Q: The target is a pyridoxamine 5'-phosphate oxidase N-terminal domain-containing protein from Actinomycetes.

Target sequence: MPLTSEQRQEFLAGPQLASLAVTGLDGRGPLTVPIWYQYRPGDELWVITGAESQKLRHIQAAGRFSLVAQRLEPTVRYVSVEGPVTRIEPMSEAQSREMAARFLPAASVEGYLRAAEQFGEQVVVFMRPEHWLSADLGSPGQP

Starting minibinder: SEDEKEIKYIVKKLKEADDRLYDDPNDEEAQKILDEYLEKFVRYVARMSGDPVTDEDRKMLAGVPEQL

Here is the predicted structure of the unmutated complex.
């Protein structure tokens, strides 16, 4: 069953296990990788990646990407969203902290941010969600 | 500092291994390097946080090479 617009936005707003997919290069299929993302209903979705990453190279060449978020509990649910990249900006310290705090246990955030200081140049990539797919498949394996 | 040198090296090794695996997913040497340095990265984060490493920390940090 597809989700309502409110339901899919609310699901994506939570810190879900997600994968990014983007058009492949050099005759290869899509690049698909796990990724942290931020989304607030009504706003653009954004991700962080290195300025020299394969991910950014692919995103810049395609001008768009897809993201699928999913869970298994309490019901099996996914939301997939795809759209154009609208802007790419240098990552701020606040954006780095916001993303880490979203996905990591509170106790791990400061250690992660210390490590992240050494990642090299990072950018934030914004995408406008245009096309949505979603389903809730109910509780797994229950009579 | 020594901590800065340590993490710079860890990140360098992770990025190099990830790039090799992008070019050749069957690169067994690169996979071993990735596994070793992901463990070092997780331990670094735990040490900088002052907490022991948990299984959940390991799962959440496993995607870090894709953020580089």
């Amino acid at each position: 069953m597809p989700l309502t617009s409110e339901q899919r936005q609310e699901f994506l707003a939570g810190p879900q296990l997600a994968s990014l997919a983007v058009t492949g290069l050099d005759g290869r299929g899509p690049l698909t990788v796990p990724i942290w993302y931020q989304y607030r209903p009504g706003d653009e979705l954004w991700v962080i990646t290195g300025a020299e990453s394969q991910k950014l190279r692919h995103i810049q060449a395609a001008g768009r990407f897809s993201l699928v978020a999913q869970r298994l509990e309490p019901t099996v649910r996914y939301v997939s969203v795809e759209g154009p990249v609208t802007r790419i900006e240098p990552m701020s310290e606040a954006q780095s902290r916001e993303m880490a705090a979203r996905f990591l246990p509170a106790a791990s955030v400061e250690g992660y941010l210390r490590a992240a200081e050494q990642f090299g140049e990072q950018v934030v990539v914004f995408m406008r969600p245009e096309h949505w797919l979603s389903a809730d498949l109910g509780s797994p394996g229950q009579p | 500092s020594e901590d800065e040198k340590e993490i710079k090296y860890i990140v360098k090794k992770l990025k190099e291994a990830d790039d090799r695996l992008y070019d050749d997913p069957n690169d067994e040497e690169a996979q071993k390097i990735l596994d070793e340095y992901l463990e070092k990265f997780v331990r670094y984060v735990a040490r900088m946080s002052g907490d022991p490493v948990t299984d959940e920390d390991r799962k959440m940090l496993a995607g870090v090479p894709e953020q580089l």

Every structure and binding outcome discussed here is a computational prediction, not a measurement.

Is the binder variant L68Q better than the start, worse, or a tie?

A: A predicted tie, so the start remains the baseline. L68, the binder's last residue, lies against target F119, while glutamine rests on target V33 instead. This suggests that the tail can trade one contact for another at little cost.

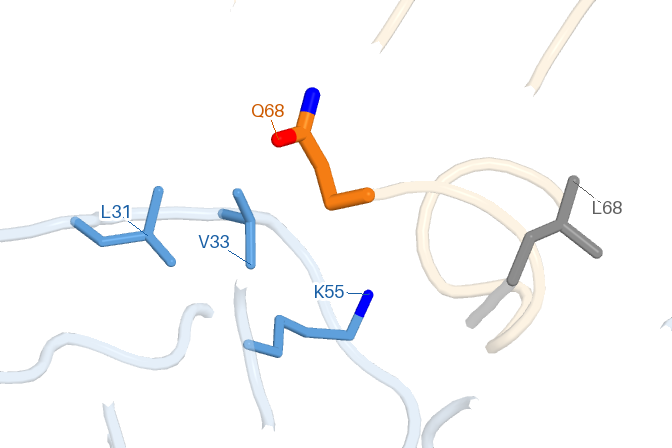
L68Q near target L31, V33 and K55, with the old binder laid onto the new pose, the old side chain gray, the new one orange and target residues blue. In every panel, a dashed line is a polar contact in that particular model; the description keeps to bonds found in a majority of the models.

Q: Does I7M+L68R compromise recognition of the target?

A: Yes, predicted recognition suffers. In the baseline, I7 in the binder's first helix meets target A115 and Q118, and L68 meets target F119. The variant cannot be placed reliably on the target, and neither edit can be blamed alone.

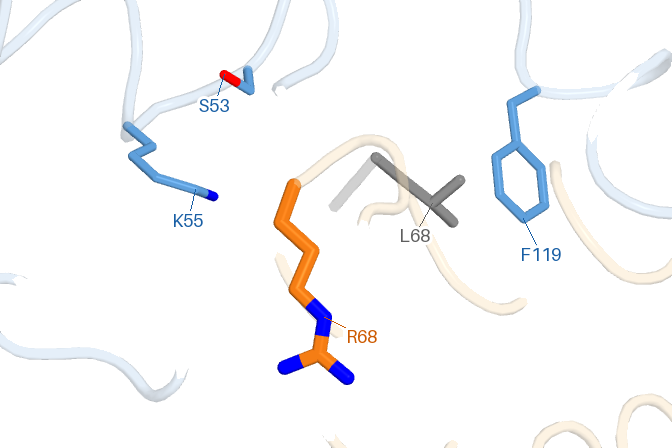
L68R laid onto the baseline pose, near target S53, K55 and F119.

Q: Is binding preserved, improved or reduced following K15N?

A: Preserved, in the prediction, and the baseline stays. Neither lysine nor asparagine at this first-helix position holds a steady contact with the target, which probably explains why losing the charge matters little.

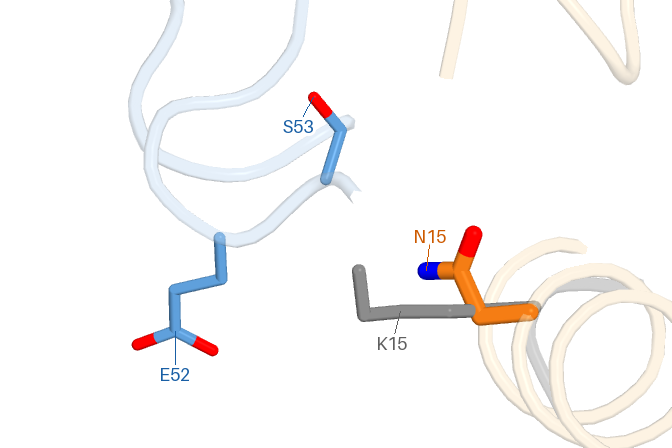
K15N with target E52 and S53.

Q: Does Y22A+F41Y weaken binding?

A: Yes, predicted binding is far weaker. Binder Y22 lies against target R28, L31, Q54 and H58 and hydrogen-bonds to H58, while F41, in the second helix, sits on target Y112, A115 and F119. The variant has no dependable pose. Removing one ring could cost packing, and adding a hydroxyl to the other could bury a polar group, but these effects are not separated.

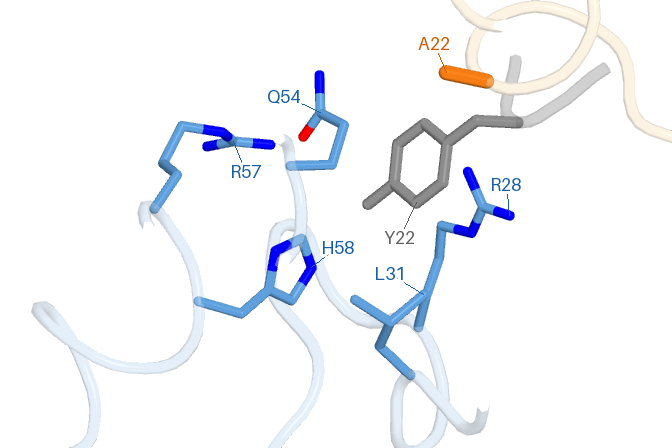
Y22A laid onto the baseline pose, among target R28, L31, Q54, R57 and H58.

Q: Does V45W weaken or strengthen association with the target?

A: It weakens the modelled association. V45, in the binder's second helix, fits against target G111 and Y112, and with tryptophan the placement becomes uncertain. Glycine lets a neighbouring helix come close, so there may be too little room for a large ring.

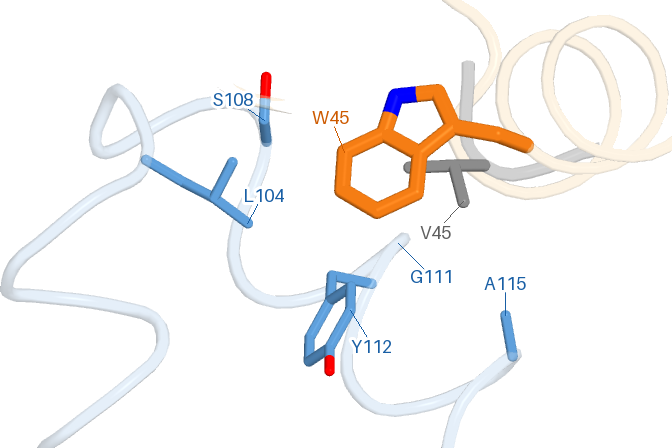
V45W with target L104, S108, G111, Y112 and A115.

Q: How would you tag S49L: better, worse or tie?

A: Far worse, as predicted. Binder S49, also in the second helix, hydrogen-bonds to the backbone of target A107 and G111. Leucine yields no trustworthy pose, plausibly because its side chain is bulkier and cannot make such bonds.

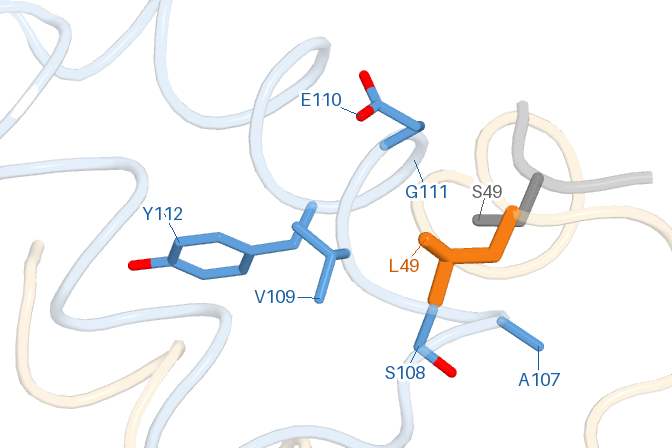
S49L laid onto the baseline pose, beside target A107 through Y112.

Q: Is recognition compromised by K8N+F41R?

A: Yes, computed recognition is poorer. Binder K8 only grazes target Q118, whereas F41 occupies the patch formed by target Y112, A115 and F119. No clear binding arrangement emerges for the variant. A charge on that nonpolar patch is a plausible cause, though the edits are not isolated.

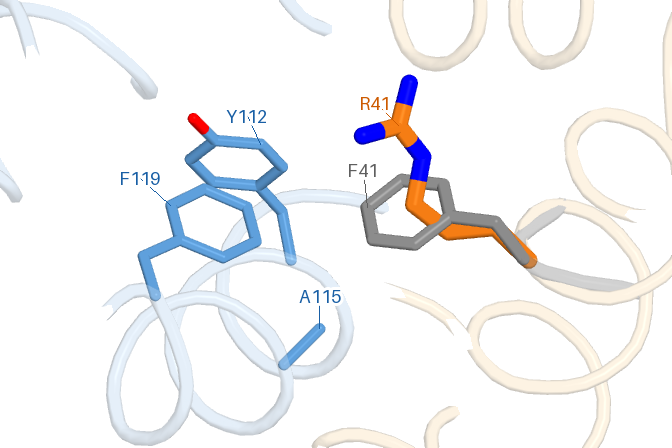
F41R laid onto the baseline pose, facing target Y112, A115 and F119.

Q: After D57P, is binding preserved, improved or reduced?

A: It is expected to be preserved, and the start is still the baseline. D57, in the binder's third helix, brushes target P105 and S108. Proline settles against P105, apparently without any net benefit.

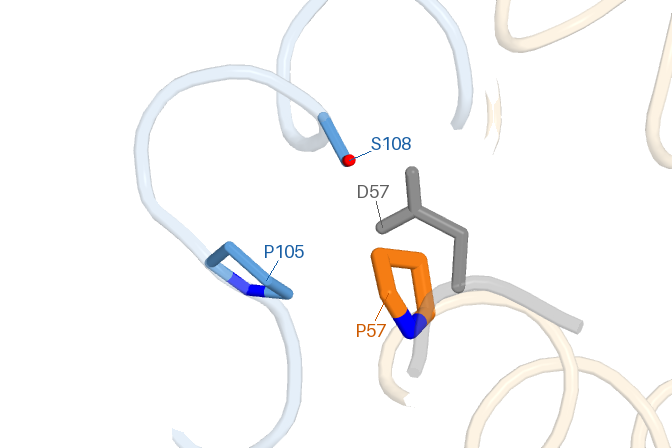
D57P beside target P105 and S108.

Q: Does L68V weaken binding?

A: No, predicted binding looks unaffected, and the edit is not kept. Valine touches target F119 just as leucine does, so a shorter nonpolar side chain seems sufficient at the binder's tail.

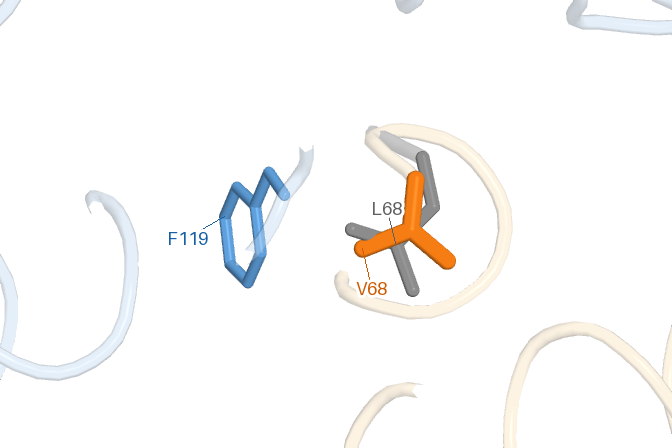
L68V with target F119.

Q: Does Q67L weaken or strengthen the association?

A: It strengthens the predicted association and enters the baseline. Q67, in the binder's third helix, leans on target W36, hydrogen-bonds to target Y112 and has a backbone hydrogen bond with target G50. Of these, leucine keeps only the W36 contact. A nonpolar side chain may suit these aromatic surroundings better, although binder Y22 also gains hydrogen bonds to target D26 and R57, which could contribute.

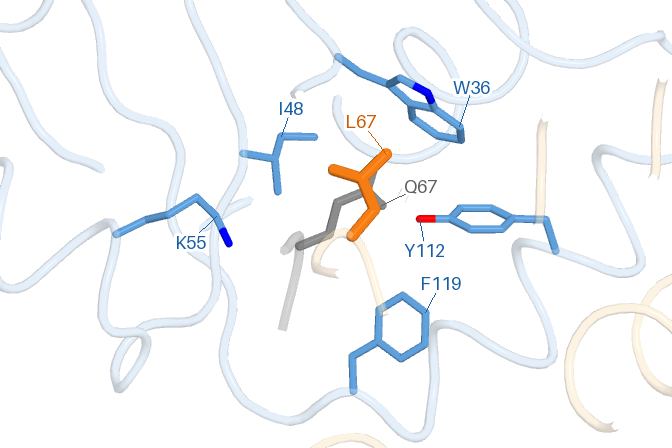
Q67L among target W36, I48, K55, Y112 and F119.

Q: Against that baseline, is S49W better, worse or a tie?

A: Far worse in the prediction. Binder S49 now nestles against target A107, and with tryptophan the binder finds no reliable position. As with leucine, the likely trouble is bulk where the helices approach closely.

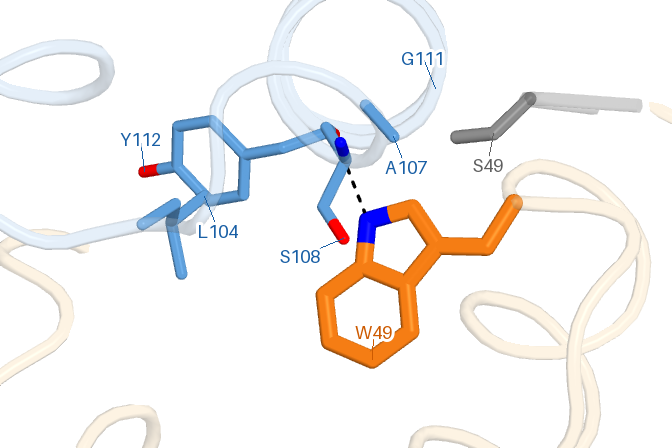
S49W with target L104, A107, S108, G111 and Y112.

Q: Does I7F compromise recognition?

A: Yes, modelled recognition declines. Phenylalanine keeps the isoleucine's contacts with target A115 and Q118 and also reaches F119. However, binder F41 loses target Y112 and A115, and binder V11 loses target Q118. The larger ring seems to gain its contact at its neighbours' expense.

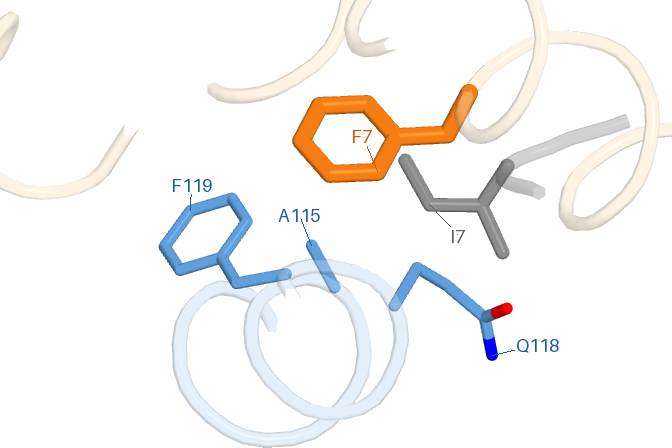
I7F next to target A115, Q118 and F119.

Q: Is binding preserved, improved or reduced following M48V+D51T?

A: Greatly improved, by prediction, and both edits join Q67L in the baseline. M48, in the binder's second helix, lies on target G111 and R114, while valine keeps just G111. In the following loop, D51 skims target A107, and threonine skims A107 and S108. Elsewhere, binder L61 gains target Y112. A shorter side chain and a lost charge might let the binder sit more snugly, but these modest changes do not explain so large a gain, and neither edit can take sole credit.

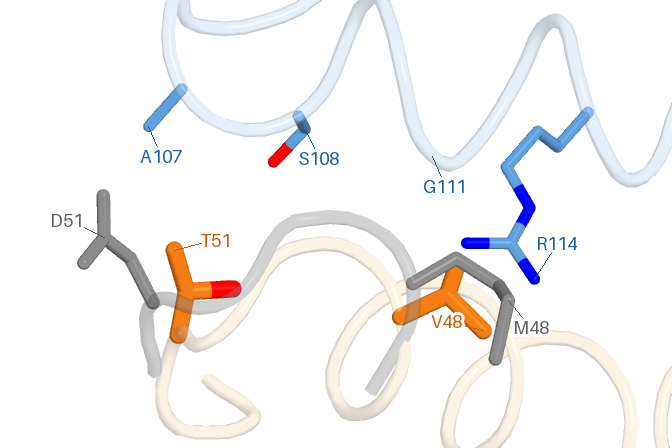
M48V+D51T with target A107, S108, G111 and R114.

Q: Does Y22R+F41P weaken binding?

A: Yes, computed binding drops sharply. In the baseline, binder Y22 hydrogen-bonds to target R28, R57 and H58, and F41 covers target Y112, A115 and F119. The variant has no credible pose. Arginine may be repelled by the target's arginines, and proline both removes a ring and may distort the second helix. Either edit could be responsible.

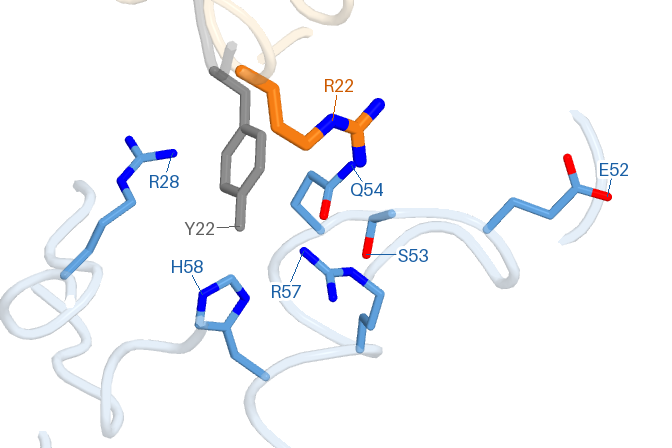
Y22R laid onto the baseline pose, near target R28, Q54, R57 and H58.

Q: Does L61V+L68Y weaken or strengthen the association?

A: Neither, according to the prediction, so the baseline stands. L61, in the binder's third helix, touches target L104 and Y112, whereas valine has no steady partner. At the tail, tyrosine gives up target F119 and forms a backbone hydrogen bond with target K55. The edits may each be harmless, or they may offset each other.

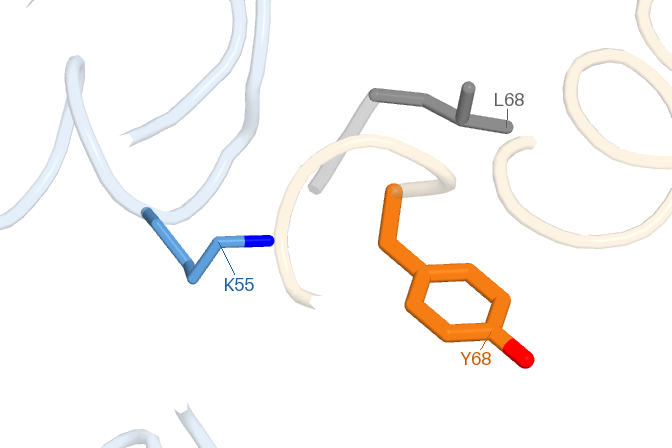
L68Y near target K55, with the old binder laid onto the new pose.

Q: Which tag fits Y44W: better, worse or tie?

A: Better, as modelled, and it is carried forward. Y44, in the binder's second helix, rests on target A115, and tryptophan spans both R114 and A115. Its broad ring probably offers a good surface for the long arginine side chain. Binder E4 also gains a salt bridge to target R114 and binder K15 reaches target F119, though I7 loses target Q118.

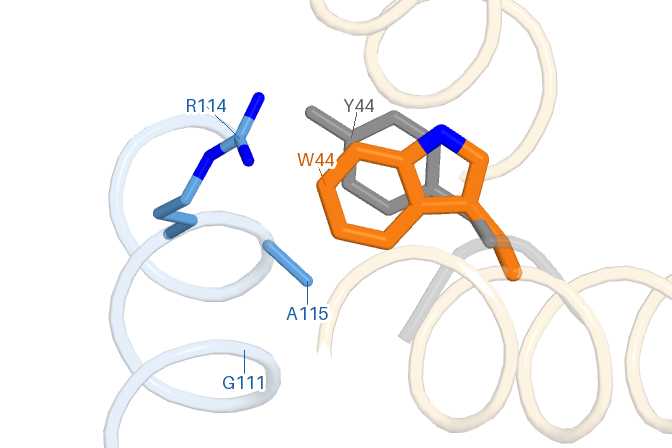
Y44W with target G111, R114 and A115.

Q: Does S49L+G63P compromise recognition?

A: Yes, predicted recognition is badly compromised. Both binder positions make only light contact in the baseline. Leucine now presses on target S108, E110 and G111, and proline on target P34, I35 and W36, but the salt bridges from binder D3 and E4 to target R114 disappear. Since S49L alone is very damaging in the starting design, it is the likelier cause, though proline is not cleared.

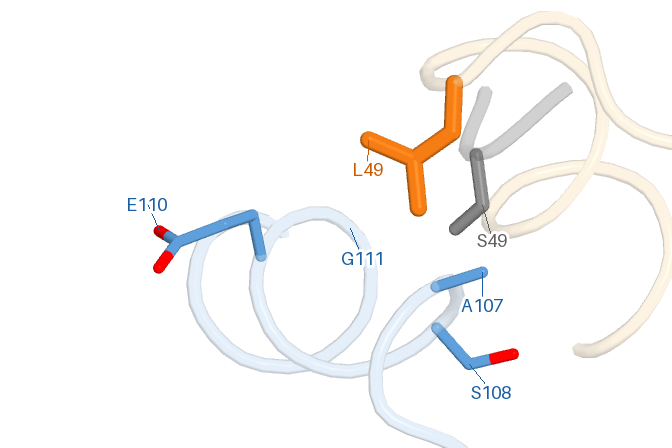
S49L beside target A107, S108, E110 and G111.

Q: With G63V, is binding preserved, improved or reduced?

A: Predicted binding is improved, and the edit joins the baseline. G63, in the binder's third helix, hardly reaches target P34, I35 and W36, while valine sits firmly against them, probably filling nonpolar space that glycine leaves empty. Binder K59, L61 and E66 also gain target L17, W36 and V33, respectively, while some contacts go, including that of binder V64 with W36.

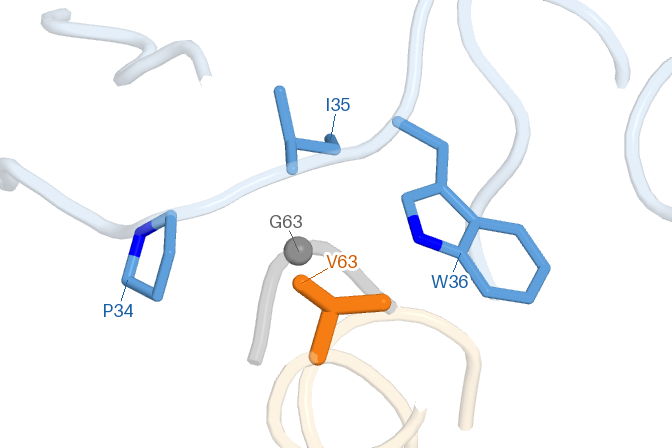
G63V with target P34, I35 and W36.

Q: Which design comes out best overall?

A: The one carrying Y44W+M48V+D51T+G63V+Q67L. It is predicted to bind far better than the start, and its interface is modelled with confidence.

Its sequence: SEDEKEIKYIVKKLKEADDRLYDDPNDEEAQKILDEYLEKFVRWVARVSGTPVTDEDRKMLAVVPELL

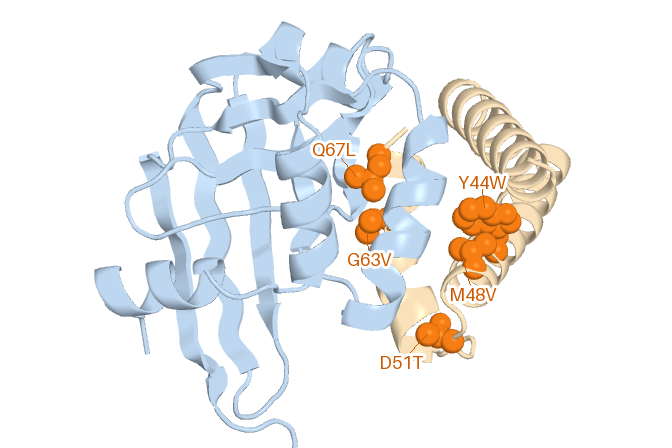
The whole final complex, with the target pale blue, the binder pale orange and the side chains that differ from the start as orange spheres.

Q: What does this target want from a binder?

A: The predictions favor nonpolar side chains of well-matched size along the target's helical face from A107 to F119. On the binder, that means phenylalanine at 41 against target Y112, A115 and F119, tryptophan at 44 across target R114 and A115, and moderate aliphatic residues at 7, 11 and 45. Serine suits 49, and valine at 48 with threonine at 51 is favored as a pair.

Around target W36, they favor aliphatic residues, with binder V63 and L67 joining M60 and L61. The modelled polar contacts include binder D3 and E4 with target R114, binder E66 with target K55, and binder Y22 with target R28, R57 and H58. Support for keeping Y22 and F41 comes from their contacts and from paired edits only.

Binder positions 15, 57 and 68 look tolerant of the single edits tried. The predictions argue against a ring at 7, tryptophan at 45 and, most strongly, a bulky residue at 49: added size seems to help only where the target leaves room for it.